Researcher: The target is a DUF5659 domain-containing protein from Streptococcus.

Target sequence: MTKEELLAFLESNRSKLKYYTVYLNQKALEQFAIGYFLDSKSNKFLVYEVTERQSLIEIAFFKNEEEAIEEVYDIVKYRCRI

Starting antibody Fv, with VH and VL each numbered sequentially: VH: EVQLVESGGGLVKPGGSLKLSCTASGFTFSSYQMSWVRQTPEKRLEWVAFINQDGDEKYYPDTVKGRFTISRDNAENTLYLQMSSLKSEDTAIYYCARLGFSSMDYWGLGTTLTVSS VL: DIQMTQSPSSLSASLGGRVTITCKASQDVRRFLAWYQHKPGKGPRLLIHYAKVLQPGIPSRFSGSGSGRDYSFSISNLEPEDVATYYCLQYYDGDSFGAGTKLELK

Modeller: Every structure and binding effect here is computed rather than measured.

Researcher: The first mutant combines VH S31→G and Q53→R. S31 rests against target Y19 and F32, and Q53 against K18. What happens?

Modeller: It is predicted to bind far more weakly, with no reliable placement on the target. Glycine removes a contacting side chain and arginine brings positive charge near K18, so either could be responsible.

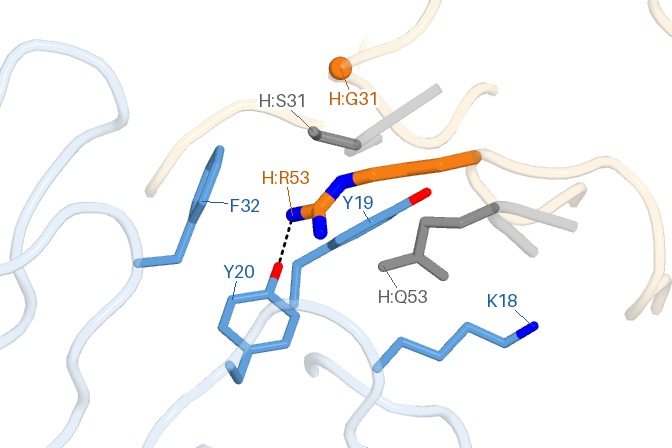
VH Q53→R and S31→G near target K18, Y19, Y20 and F32, with old side chains gray, new ones orange and target residues blue. Only one of the repeated predictions is pictured each time, with dashes for its possible hydrogen bonds; the discussion ignores those that don't recur across predictions.

Researcher: What about VH F50→Y, where the ring lies against target R81?

Modeller: The change is predicted to be neutral, so the starting design remains the template. Tyrosine keeps that contact, and its hydroxyl apparently adds little.

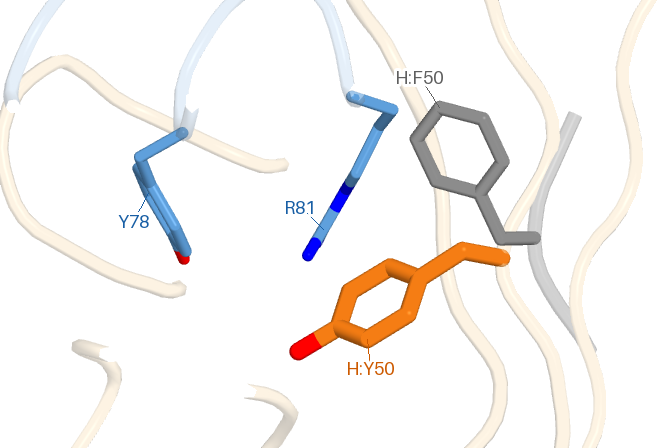
VH F50→Y with target Y78 and R81.

Researcher: And VH F50→D with G100→A? The glycine's backbone hydrogen-bonds to target R79.

Modeller: Together they are predicted to be strongly deleterious. A100 keeps the bond and D50 forms a salt bridge with R81, but VL D95 loses its own bridge to that arginine, and VH Q33 loses its bond to R79's backbone. The new charge pair may merely replace an existing one, at the cost of a ring.

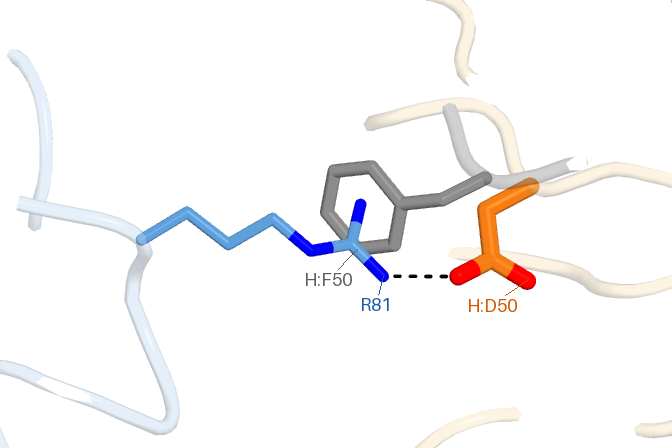
VH F50→D beside target R81.

Researcher: Suppose VH S31→G comes with Y32→Q. That tyrosine touches target F32 and E52, hydrogen-bonding to the latter.

Modeller: Predicted binding is much weaker, and the arrangement of the complex is uncertain. Shrinking both neighbours probably strips away the cover over target F32.

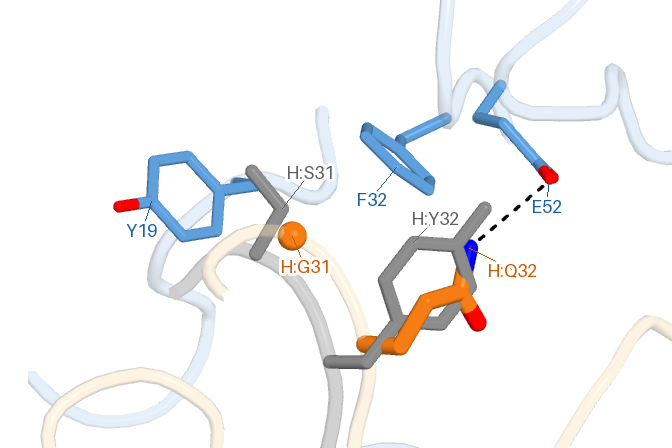
VH Y32→Q and S31→G near target Y19, F32 and E52.

Researcher: How about VH Y32→N with VL G94→F? The glycine only grazes target Y78 and R81.

Modeller: This mutant is also predicted to bind far more weakly, without settling into a dependable position. Losing the tyrosine ring is a plausible cause, though a bulky replacement for glycine could also disturb the VL loop.

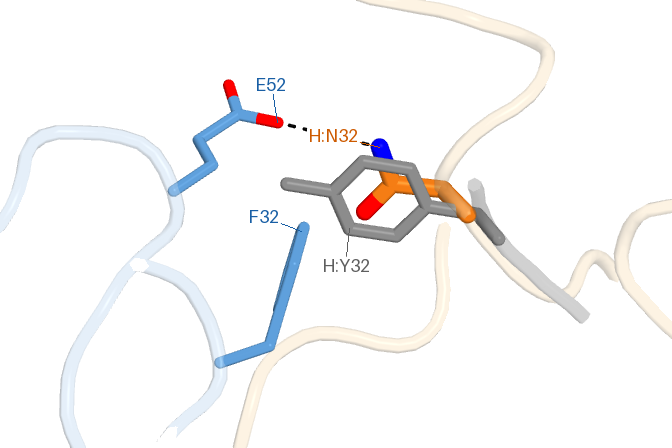
VH Y32→N with target F32 and E52.

Researcher: What does VH S31→F do at serine's spot against target Y19 and F32?

Modeller: It is predicted to bind more tightly and becomes the template. Phenylalanine keeps both contacts and reaches E52. Its ring probably covers the aromatic patch more fully, outweighing small losses elsewhere, including the bond from VH G26 to target R53.

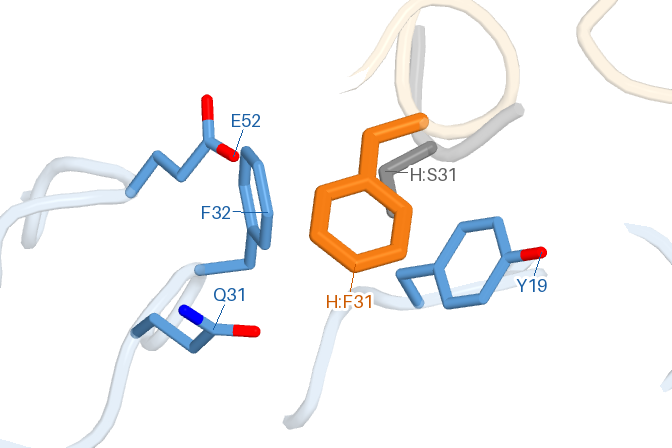
VH S31→F among target Y19, Q31, F32 and E52.

Researcher: Next are VH F101→W and VL D95→G. In this template, F101 contacts target T51 and I57 and bonds to R79 through its backbone, while D95 pairs with R81.

Modeller: The prediction is for much weaker binding. Tryptophan keeps the backbone bond and I57 but trades T51 for I59, and glycine makes no lasting contact. The lost salt bridge, the larger ring or both may explain it.

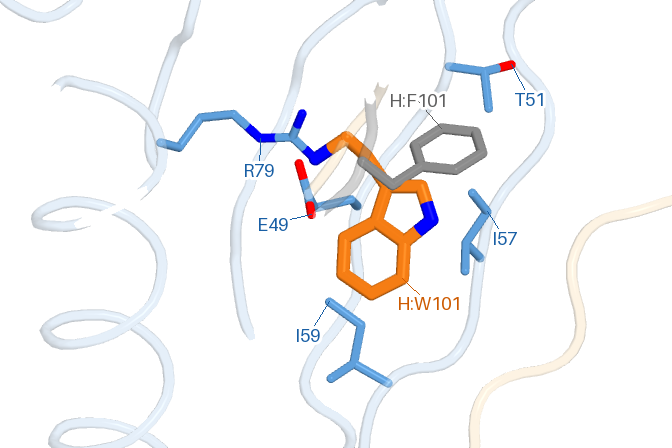
VH F101→W with target E49, T51, I57, I59 and R79.

Researcher: And VH S102→Y, whose backbone hydrogen-bonds to target Y78?

Modeller: That is predicted to be deleterious. Tyrosine retains the bond and reaches I59, but the bridge from VL D95 to R81 disappears. The extra bulk may shift how the antibody sits.

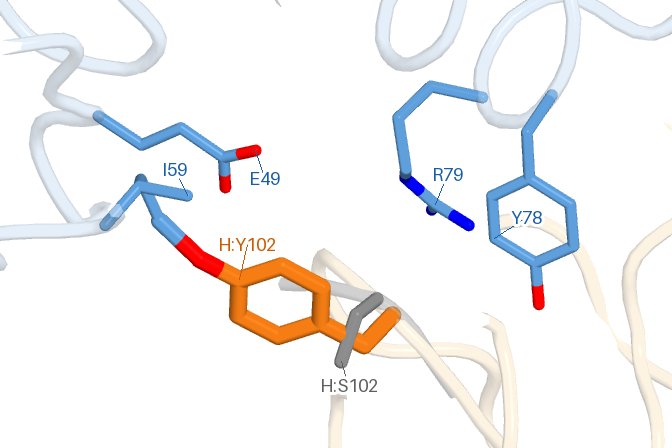
VH S102→Y near target E49, I59, Y78 and R79.

Researcher: Take VH E57→D with VL F32→K. The glutamate pairs with target K16, and the phenylalanine lies against D74 and I75.

Modeller: The pair is predicted to be beneficial, and both enter the template. D57 still pairs with K16, while K32 forms salt bridges to E71 and D74, although VL R31 gives up E71. Lysine plausibly suits this acidic helix better than a ring, but this mutant cannot separate the two changes.

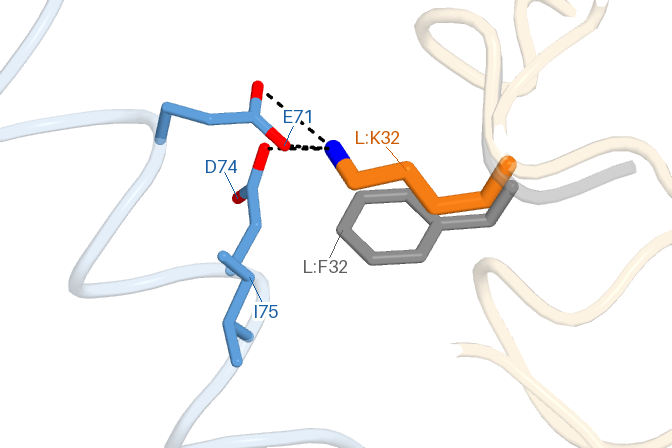
VL F32→K beside target E71, D74 and I75.

Researcher: What of VH Q33→W with S102→G? Q33 touches target R79 and hydrogen-bonds to its backbone, and S102 now just brushes Y78 and R79.

Modeller: Tighter binding is predicted, making this the template. Tryptophan preserves the hydrogen bond and spreads over C80 and R81, while glycine hardly meets Y78. The broader ring surface may help, as may the extra room at 102.

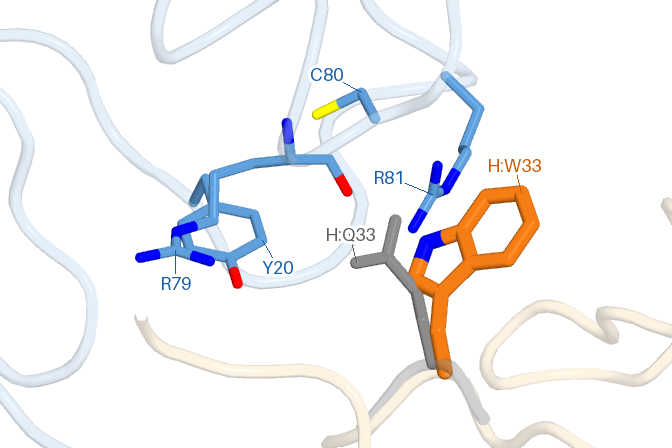
VH Q33→W with target Y20, R79, C80 and R81.

Researcher: What if VH D57→E restores the original partner for target K16?

Modeller: Predicted binding is essentially unchanged, and D57 stays. Either acid makes the salt bridge, which suggests that VL K32 supplied the earlier gain.

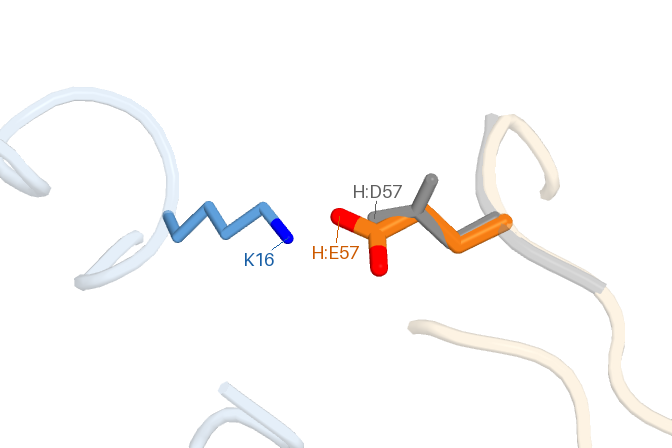
VH D57→E opposite target K16.

Researcher: How does VH Y32→R fare, replacing the ring that meets target F32 and E52?

Modeller: It is predicted to be strongly deleterious. Arginine forms a salt bridge with E52 but leaves F32, and new hydrogen bonds elsewhere do not compensate. Together with the glutamine and asparagine mutants, this suggests the position needs its aromatic ring.

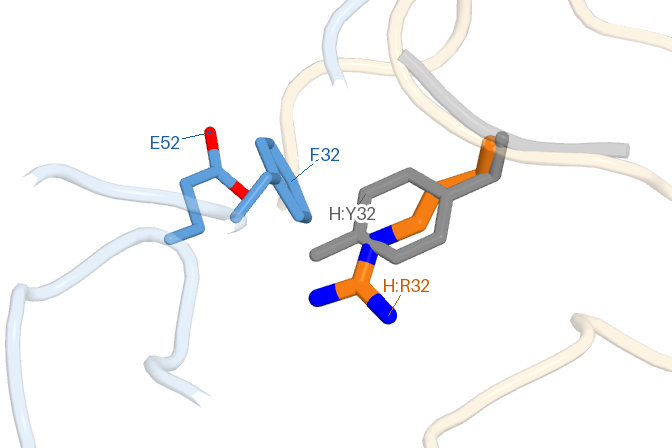
VH Y32→R with target F32 and E52.

Researcher: And VL Y50→L, which sits against target I59?

Modeller: The mutant is predicted to bind more weakly. Leucine still touches I59, and VL R31 regains its bridge to E71, so the contacts offer no clear explanation.

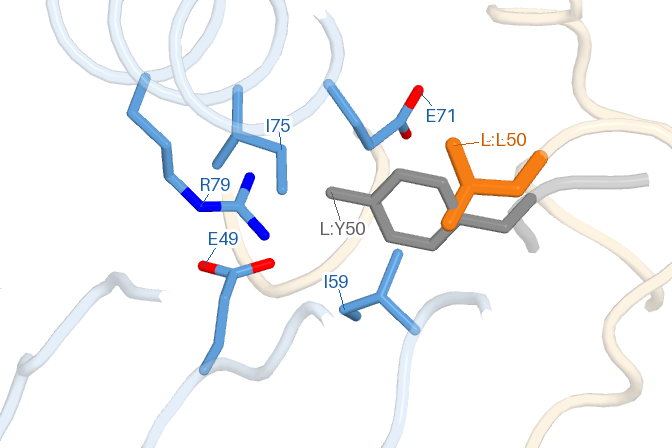
VL Y50→L near target E49, I59, E71, I75 and R79.

Researcher: Consider VH N52→Y with VL R30→S. N52 skims target K18, while R30 lies against D74 and forms a salt bridge with it.

Modeller: Far weaker binding is predicted, with no trustworthy model of the complex. Serine cannot make that bridge, and tyrosine may crowd the K18 loop.

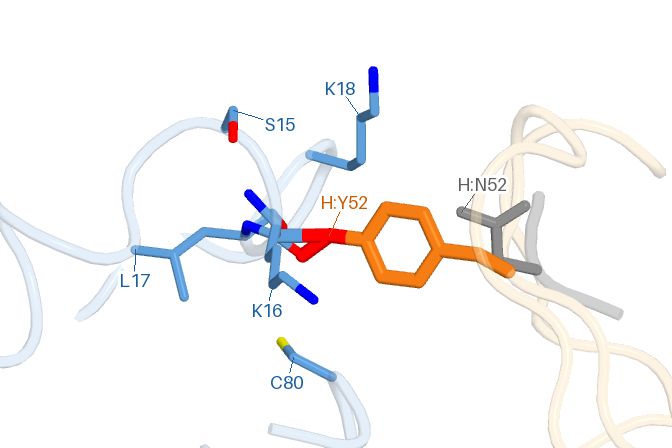
VH N52→Y near target S15, K16, L17, K18 and C80.

Researcher: What about VH F27→Y with N52→V? They make only glancing contact with target E52 and K18, respectively.

Modeller: The combination is predicted to be deleterious. Y27 remains peripheral and valine settles against K18. No lost contact accounts for the result, though the loops' own shapes might be affected.

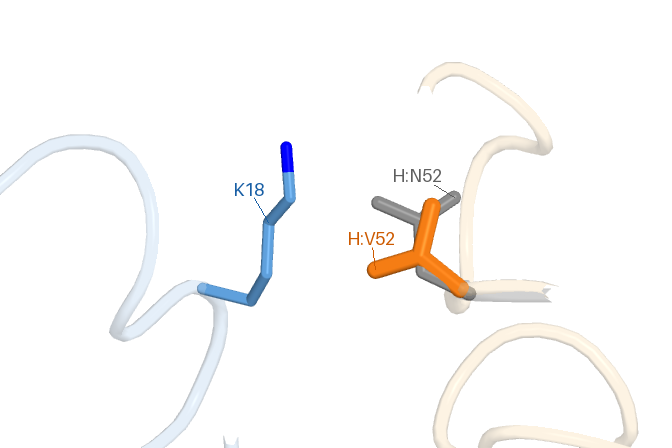
VH N52→V beside target K18.

Researcher: Now VH F101→Y with VL Y92→M? Here F101 contacts target E49, T51 and I57, and Y92 scarcely reaches D74.

Modeller: This one is predicted to bind more weakly. Y101 gains a hydrogen bond to E52's backbone but leaves E49, and methionine finds no stable partner. VL R30 also shifts toward E70. The hydroxyl may displace the ring, though either change could be the cause.

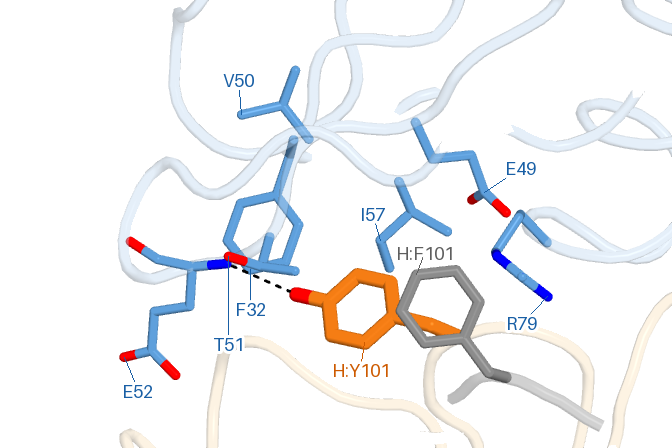
VH F101→Y among target F32, E49, V50, T51, E52, I57 and R79.

Researcher: And VH F31→D with VL K32→F? F31 covers target Y19, F32 and E52, and K32 pairs with E71 and D74.

Modeller: They are predicted to be strongly deleterious, leaving the binding geometry unresolved. Aspartate puts negative charge by the aromatic patch and E52, while phenylalanine cannot pair with the acidic helix. Both probably contribute.

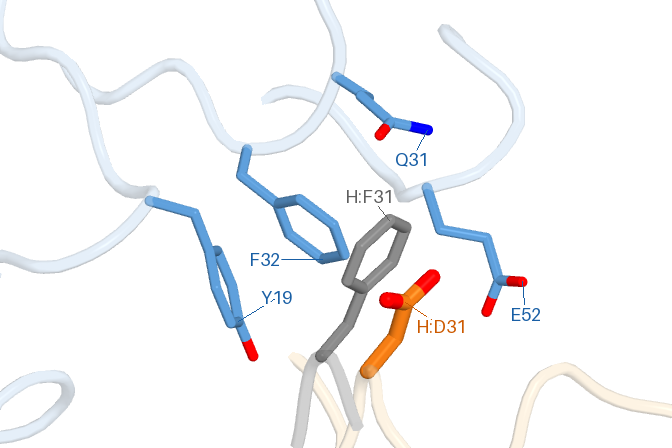
VH F31→D with target Y19, Q31, F32 and E52.

Researcher: Which design comes out best overall?

Modeller: The template carrying VH S31→F, Q33→W, E57→D and S102→G, plus VL F32→K. It is predicted to bind far more tightly than the starting design, with a confidently modelled interface.

Final sequence: VH: EVQLVESGGGLVKPGGSLKLSCTASGFTFSFYWMSWVRQTPEKRLEWVAFINQDGDDKYYPDTVKGRFTISRDNAENTLYLQMSSLKSEDTAIYYCARLGFGSMDYWGLGTTLTVSS VL: DIQMTQSPSSLSASLGGRVTITCKASQDVRRKLAWYQHKPGKGPRLLIHYAKVLQPGIPSRFSGSGSGRDYSFSISNLEPEDVATYYCLQYYDGDSFGAGTKLELK

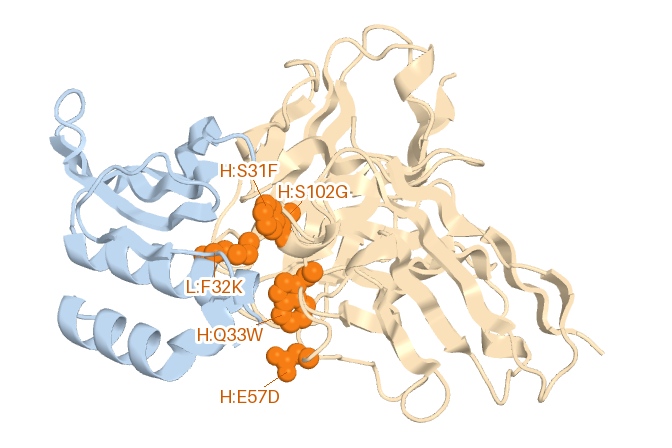
The final complex, with the target pale blue, the antibody pale orange and side chains differing from the start as orange spheres.

Researcher: What does this target want from a binder?

Modeller: The predictions favor aromatic rings at VH 31 and 32, covering target Y19, F32 and E52. They also favor VH W33 against C80 and R81, in combination with G102, and phenylalanine or tyrosine at VH 50. VH F101 against T51 and I57 and VL Y50 against I59 look worth keeping, as do the hydrogen bonds from VH W33 and G100 to R79.

Around these rings, the favored design matches charges. VL R30 and K32 face the acidic helix bearing E71 and D74, VH D54 and D56 pair with K18, either acid at VH 57 meets K16, and VL D95 pairs with R81.

The predictions argue against trading interface rings for polar or charged side chains, even for a new salt bridge, and against bulk at VH 102. Glycine at VH 31 and replacements for VH N52, G100 or F101 also look risky, although these appear only alongside other changes.